# Fitting a nanobody to a bacterial SUI1 protein

A protein surface that mixes charged side chains, nonpolar side chains and exposed backbone poses a chemical dilemma. Covering nonpolar groups is favorable, but covering polar ones strips away water that the binder must replace with hydrogen bonds or salt bridges. The target here, a putative translation initiation factor SUI1 from bacteria, presents such a mixture across its helices and loops.

Target sequence: MSDDSLVYSTGSGRINQQKEKSITPSDGYARVRRETKGRKGKGVIVISGLGLDNKALKELAKKLKKTCGSGGSVVDETIEVQGDKRDVIQQVLEKAGFKVKFTGG

Starting nanobody (VHH): QVQLQESGGGLVQPGGSLRLSCAASGSLSGLDAMGWYRQDPGKGRELVALILRGGMELYAGSVKGRFTISRDNAKNTVYLEMSSLKPEDTAVYYCNARLRSRSGILLDFWGQGTQVTVSS

Structure prediction before any mutation:
Amino acid sequence: MSDDSLVYSTGSGRINQQKEKSITPSDGYARVRRETKGRKGKGVIVISGLGLDNKALKELAKKLKKTCGSGGSVVDETIEVQGDKRDVIQQVLEKAGFKVKFTGG
Amino acid sequence: QVQLQESGGGLVQPGGSLRLSCAASGSLSGLDAMGWYRQDPGKGRELVALILRGGMELYAGSVKGRFTISRDNAKNTVYLEMSSLKPEDTAVYYCNARLRSRSGILLDFWGQGTQVTVSS
């Protein structure tokens, strides 16, 4: 019984990875914030805490950009979507199964 | 613990079709995503298709329109229906499940892989 009580490692597979880059641990929330920089621009919505690898983030970003009708990109472990369509982004993320927390302004 | 068991791989001619299955056993509490990656010799694993907890489907551009991921709503099983197969689709296909522990830590589980070979 217990061969896996002897096993090393259910938690070790992902938590304490390499030195370079790892997926940031997540409390189950996608974090969405608005970042404004230009005087007339609507700024950028930054989405973090998704817990997806870079390739999955790129595909999710494609869906977000299409739904918002705007540009955007994957930067590190975040998705940036141009504009201010926070509510549309929330709906997409909730359909994907994320709980959404707004942070910042 | 989650164990993933793939089936359905094999040899097929160009233009053909295959259906891969991945059955998960164990608790999928906290499931965020389940789906398929593939690995060409000499490369890292590449996303093929992923179905997210809420049902959203993600596809790599190279397979969009030819492959369809689906999930059996009762069985913790995902399928990859592959059509219009090309030699470039030859790879080992790995099932993947991503779960979130009760403390929020992300856990990846992988199957052993199933070979798909597209050759005339």

All structures and effects on binding described here come from computation, and none has been measured. Residues are numbered sequentially along each chain, without an antibody numbering scheme.

In the starting model, the binder's CDR2 loop lies against target L60, K63, V92 and A96, while binder Y37 and R98 engage target D53. Every mutation is in the binder, and each variant is built on and compared with the baseline, the best design so far.

## Variant 1: G54L and I105P

G54 in CDR2 makes a backbone hydrogen bond with target A96, while I105 in CDR3 has no steady contact. Binding after these mutations is predicted to be stronger, and the variant becomes the baseline.

In a shifted pose, L54 keeps the bond and also rests against target A96 and G97, while P105 grazes target K21. Leucine plausibly covers surface that glycine leaves bare, though the credit cannot be divided between the mutations.

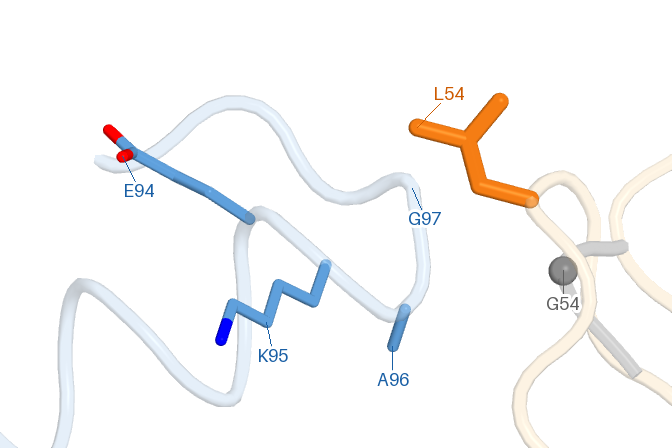
G54L beside target E94, K95, A96 and G97, with the old side chain in gray, the new one in orange and target residues in blue. Only one of the repeated predictions is pictured each time, with dashes for its possible hydrogen bonds; some don't hold up in repeat predictions, and the text doesn't count them.

## Variant 2: R98Y

R98 in CDR3 lies against target D53 and forms a salt bridge with it. Predicted affinity decreases sharply relative to the baseline, which stays in place.

The model finds no reliable binding arrangement. Tyrosine probably cannot replace arginine's flexible, positively charged reach toward this polar loop.

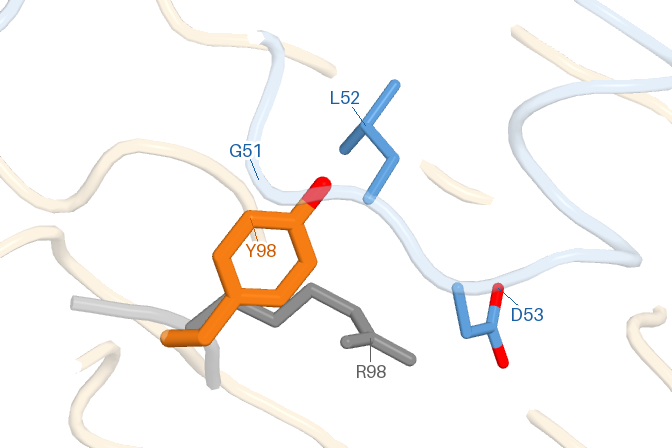
R98Y laid onto the earlier pose, near target G51, L52 and D53.

## Variant 3: M34T and G104Y

Neither M34 in CDR1 nor G104 in CDR3 touches the target consistently. The prediction flags a rise in affinity, and both mutations are carried forward.

The new residues make no steady contact either, but the pose moves and binder L54 now also meets target K95. An indirect effect on loop shape is possible; the contacts leave the cause open.

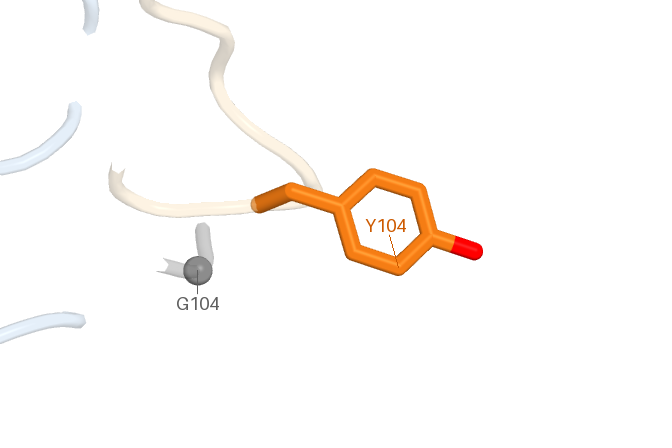
G104Y, with no target residue close enough to be drawn.

## Variant 4: D32I

D32 in CDR1 has no lasting contact with the target. The computed verdict is greatly improved binding, and D32I joins the baseline.

I32 nestles against target G51, L52 and F98, a nonpolar patch likely to suit isoleucine far better than a charged carboxylate. As the pose adjusts, binder R100 gains a hydrogen bond to the backbone of target L50, and binder R98 loses its salt bridge to target D53. That bridge is evidently dispensable in this arrangement.

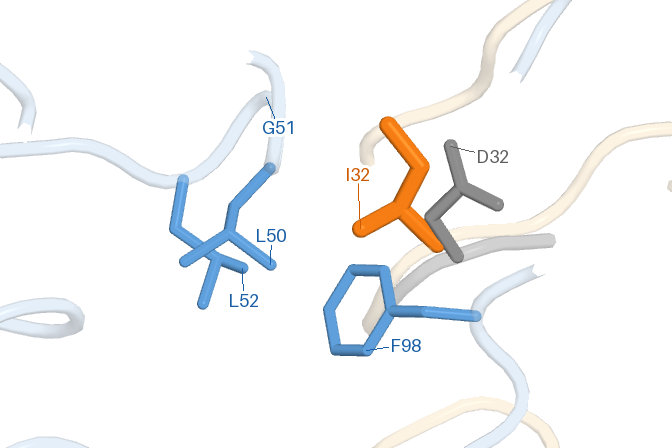
D32I near target L50, G51, L52 and F98, with the old binder laid onto the new pose.

## Variant 5: L52E and R102K

Binder L52 in CDR2 sits against target A96 and F98, while R102 in CDR3 has no steady partner. The pair is predicted to impair binding severely and is discarded.

No dependable pose emerges. Burying a carboxylate against nonpolar residues is the likelier cause, although L52E is not tested alone.

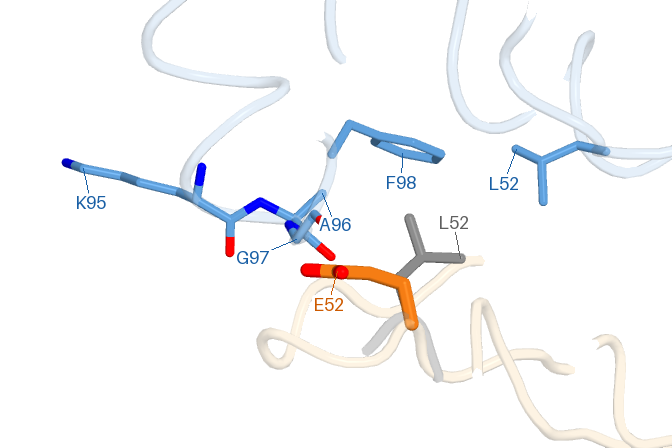
L52E laid onto the earlier pose, near target L52, K95, A96, G97 and F98.

## Variant 6: R100H and P105H

In CDR3, R100 contacts target G28 and hydrogen-bonds to the backbone of target G49 and L50, while P105 rests on target K21 and T24. In the modelled complex this is an affinity-neutral change, so the baseline stands.

The pose shifts, H100 only brushes target T24, H105 meets target E20, and binder Y104 reaches target S26. Either the R100 bonds contribute little or the new contacts compensate.

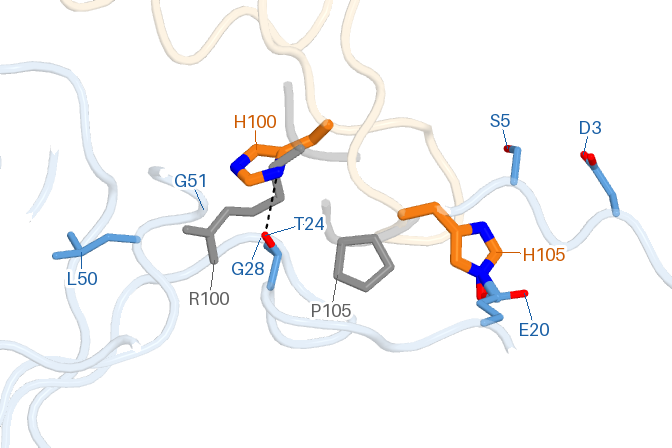
R100H and P105H with target D3, S5, E20, T24, G28, L50 and G51.

## Variant 7: Y104G

This mutation restores the original glycine in place of Y104, which has no steady contact. Predicted binding is about the same, and the baseline keeps tyrosine.

G104 skims target T24 in a shifted pose, and binder R100 loses its bond to target L50. Neither the ring nor that bond appears necessary. This hints that M34T mattered in variant 3, though the baseline has changed since then.

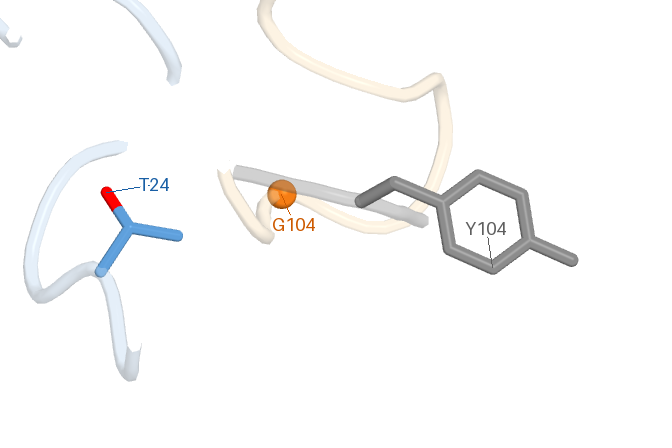
Y104G near target T24, with the old binder laid onto the new pose.

## Variant 8: E57Y

E57 in CDR2 makes only glancing contact with target K63. Computed affinity falls steeply, and the mutation is dropped.

Y57 makes a backbone hydrogen bond with target K63, and binder L47 and M56 gain packing. However, binder I32 leaves target G51, L54 stops packing against target A96, and R100 loses its bond to target G49. The ring seems to shift the pose at the expense of better contacts.

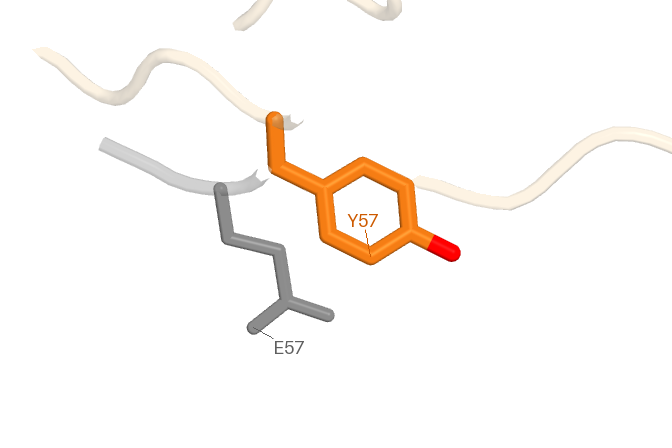
E57Y, with no target residue near enough to be shown.

## Variant 9: M56F

M56 in CDR2 lies against target K63 and A96. The prediction marks affinity as down, so methionine stays.

F56 keeps these neighbors and adds target V92, while the shifted pose brings binder L106 to target I23. Extra contact need not mean a better fit: a rigid ring may adapt to these helices less well than flexible methionine.

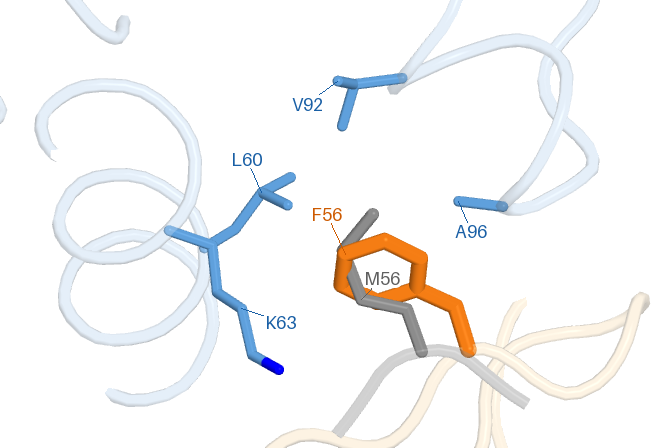
M56F among target L60, K63, V92 and A96.

## Variant 10: L54I

L54 covers target K95, A96 and G97 and shares a backbone hydrogen bond with A96. Modelled binding is worsened, and leucine is retained.

I54 touches the same residues but loses the bond, while binder M56 moves against target V92 and K95. Isoleucine branches next to the backbone, which may disturb the geometry that the bond requires.

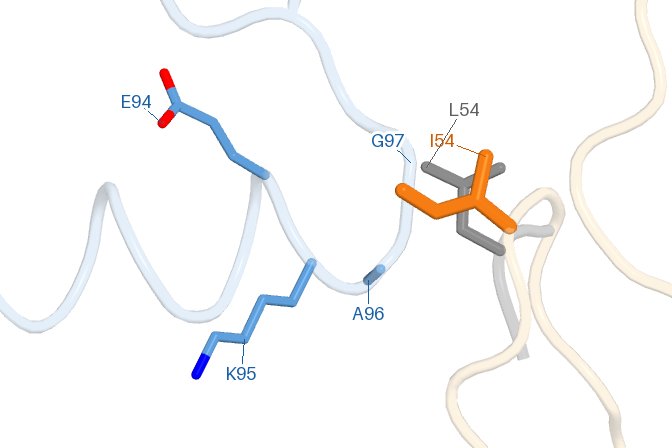
L54I beside target E94, K95, A96 and G97.

## Variant 11: L54W and Y59N

In CDR2, L54 packs against target K95, A96 and G97 and bonds to A96, while Y59 grazes target E59. These mutations probably impair binding, according to the model, and neither is kept.

W54 preserves the backbone bond but packs only against target G97, and N59 still grazes target E59. Binder L58 gains target A56, while binder R53 loses its bond to target G97. Tryptophan may be too bulky here, though Y59N could contribute.

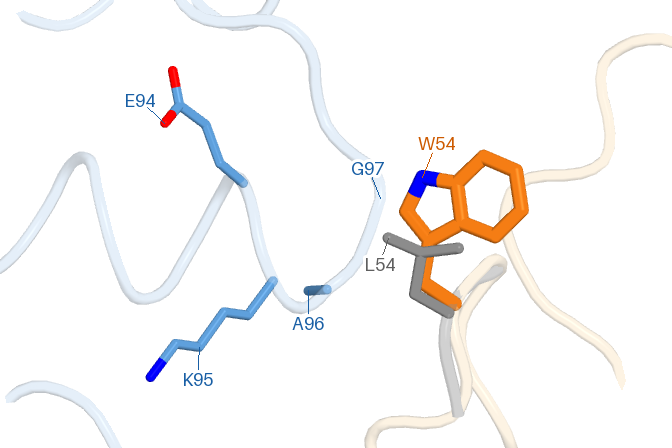
L54W beside target E94, K95, A96 and G97.

## Variant 12: M56W

Tryptophan replaces the methionine that rests on target K63 and A96. The model rates this a strongly affinity-reducing change, leaving the baseline unchanged.

W56 also reaches target L60 and V92, but the pose moves, and binder R53 and R100 lose their hydrogen bonds to target A96 and L50, respectively. The penalty grows from phenylalanine to tryptophan, suggesting that bulk here levers CDR2 out of position.

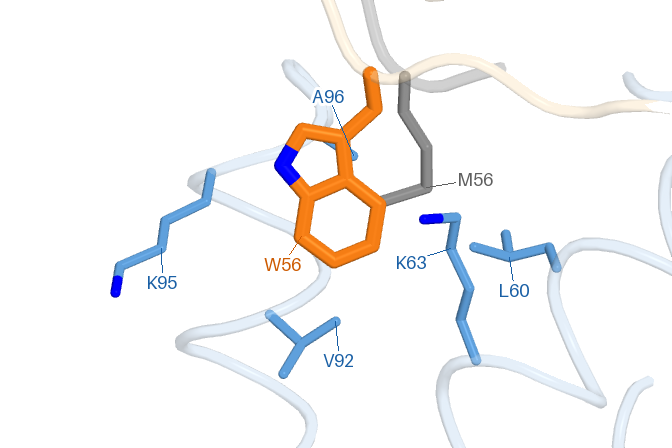
M56W among target L60, K63, V92, K95 and A96.

## Variant 13: R53V and S103M

R53 in CDR2 hydrogen-bonds to the backbone of target A96 and G97 and lies against G97; S103 in CDR3 has no steady contact. Binding is expected to be weaker, and the pair is set aside.

V53 still touches target G97 but makes no hydrogen bonds, and M103 finds no partner. The lost bonds are the likely cause, although R53V is not isolated.

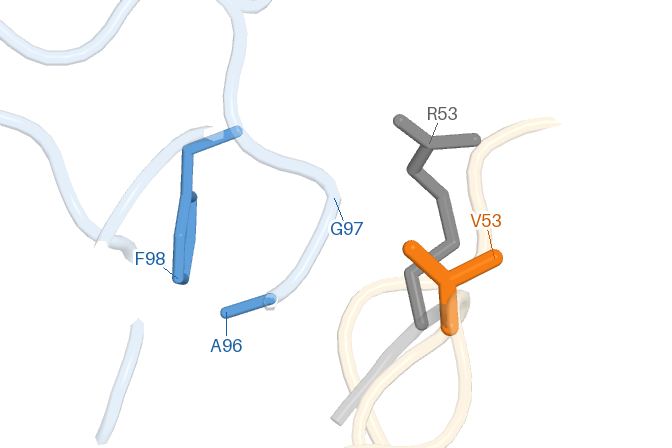
R53V beside target A96, G97 and F98.

## Variant 14: R102Y and P105L

R102 has no regular partner, and P105 lies on target K21 and T24. Predicted affinity is roughly maintained, and the baseline holds.

Y102 makes no steady contact, L105 brushes target K21 and I23, and a shift brings binder Y104 to target S26. This part of CDR3 appears to accept varied chemistry.

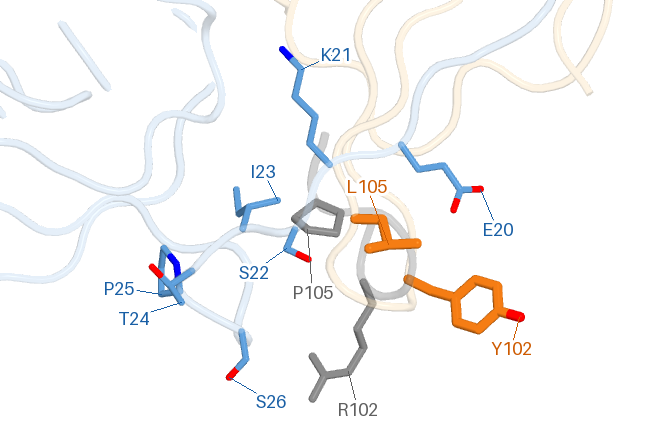
P105L and R102Y along target residues E20 to S26.

## Variant 15: L106F

L106 in CDR3 lightly touches target G51. The predicted affinity registers as flat, so leucine remains.

F106 brushes target Q18 instead. Trading one marginal contact for another presumably buries little new surface.

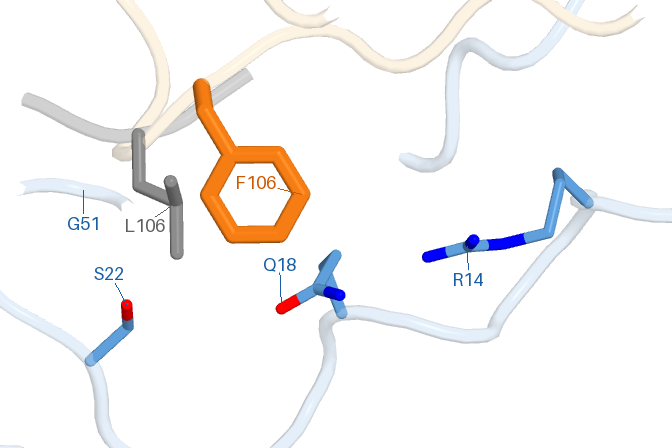
L106F with target R14, Q18, S22 and G51.

## Variant 16: R102Y and L106F

This variant combines mutations at R102, which lacks a steady contact, and L106, which skims target G51. The computed verdict is steady binding, and neither is adopted.

After a shift in pose, Y102 grazes target S26 and F106 has no consistent partner. Neither ring seems to find a pocket.

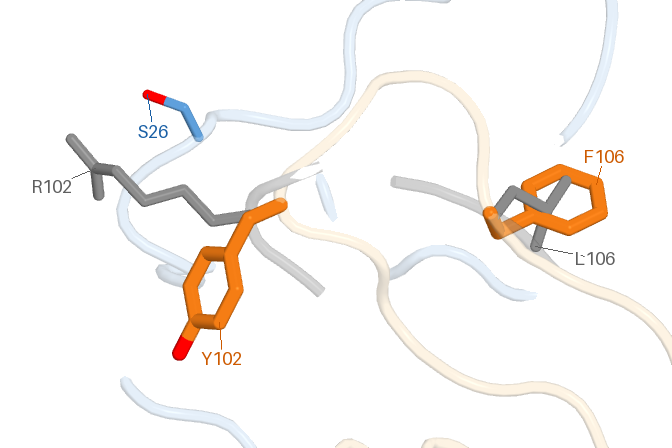
L106F and R102Y near target S26, with the old binder laid onto the new pose.

## Variant 17: E57K and L106I

Binder E57 and L106 make light contact with target K63 and G51, respectively. The pair is predicted to make little difference to binding, and the baseline is kept.

In the shifted pose, K57 still grazes target K63 and I106 settles against target G51. Tolerance of a charge reversal suggests that E57Y suffered from its ring more than from the lost charge.

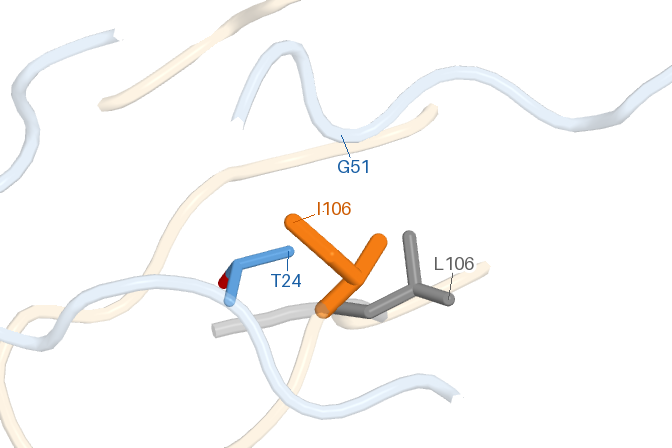
L106I near target T24 and G51.

## Variant 18: L54I and Y104I

L54 bonds to target A96 and covers target K95 through G97, while Y104 has no steady contact. The modelled change is strongly affinity-reducing, and it is not carried forward.

I54 loses both the bond and the packing with target A96, binder M56 again moves onto target V92 and K95, and I104 finds no partner. The larger penalty than for L54I alone suggests that Y104I adds an indirect cost.

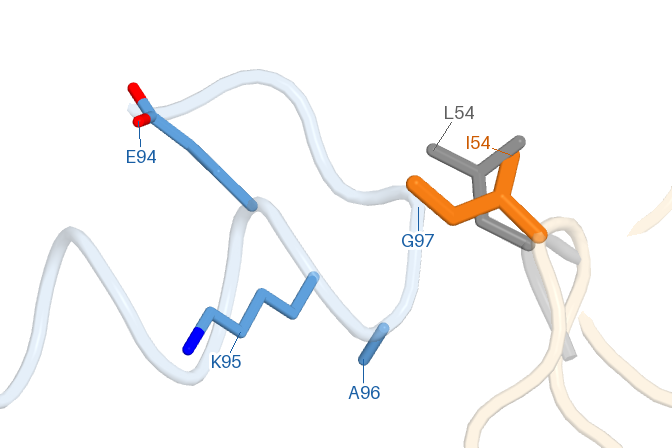
L54I near target E94, K95, A96 and G97.

## Variant 19: L58I and R98V

L58 in CDR2 lies along target E59, L60 and K63, and R98 hydrogen-bonds to the backbone of target G51. Predicted binding is much weaker, and the baseline stays.

The model yields no trustworthy pose. Either mutation could be responsible, but R98Y gave the same result, so losing arginine is a reasonable suspect.

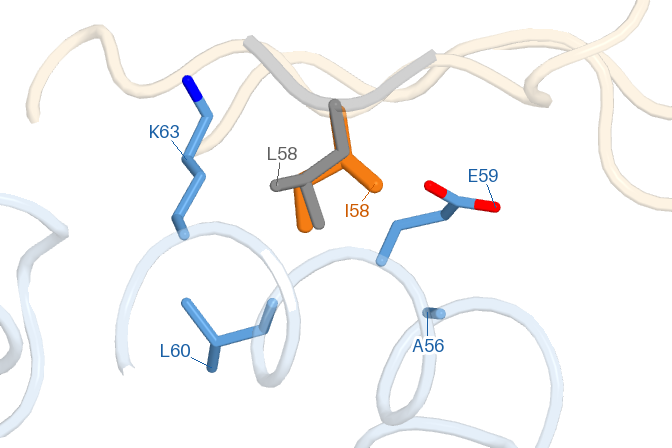
L58I laid onto the earlier pose, near target A56, E59, L60 and K63.

## The resulting design

The best design is variant 4, which carries D32I, M34T, G54L, G104Y and I105P. It is predicted to bind far better than the starting nanobody, with a confidently modelled interface.

Final sequence: QVQLQESGGGLVQPGGSLRLSCAASGSLSGLIATGWYRQDPGKGRELVALILRLGMELYAGSVKGRFTISRDNAKNTVYLEMSSLKPEDTAVYYCNARLRSRSYPLLDFWGQGTQVTVSS

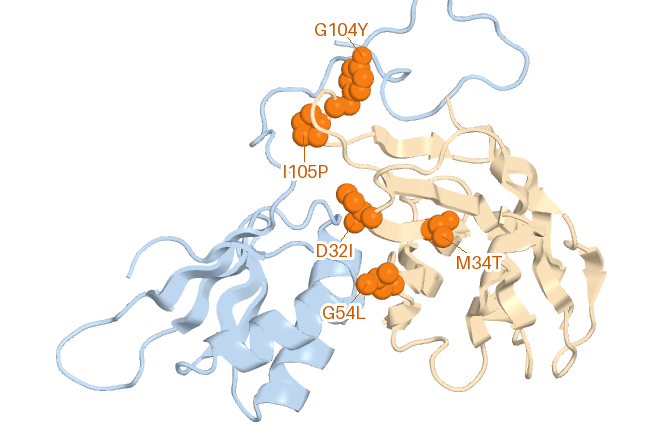
The whole final complex, with the target in pale blue, the binder in pale orange and side chains that differ from the start as orange spheres.

## What this target wants from a binder

The predictions favor aliphatic side chains over the target's nonpolar patch. The clearest case is isoleucine at binder position 32, against target G51, L52 and F98. Binder L52 covers target A96 and F98 next door, where a charge is probably best avoided.

Around target K95, A96 and G97, they favor a CDR2 that keeps its hydrogen bonds to the target backbone, with arginine at 53 and leucine at 54. Flexible methionine suits position 56, while aromatic rings at 56 or 57 and isoleucine at 54 are disfavored.

Binder R98 and L58 are worth retaining, although the evidence for L58 comes only from a paired change. Framework Y37 and L47 contact target D53 and K55, and binder F109, W110 and Q112 meet the target's N-terminal loop, but these positions are untested. CDR3 positions 100, 102, 105 and 106 tolerate the substitutions tried. Overall, the predictions favor side chains that fit without displacing CDR2 over larger ones that simply touch more of the target.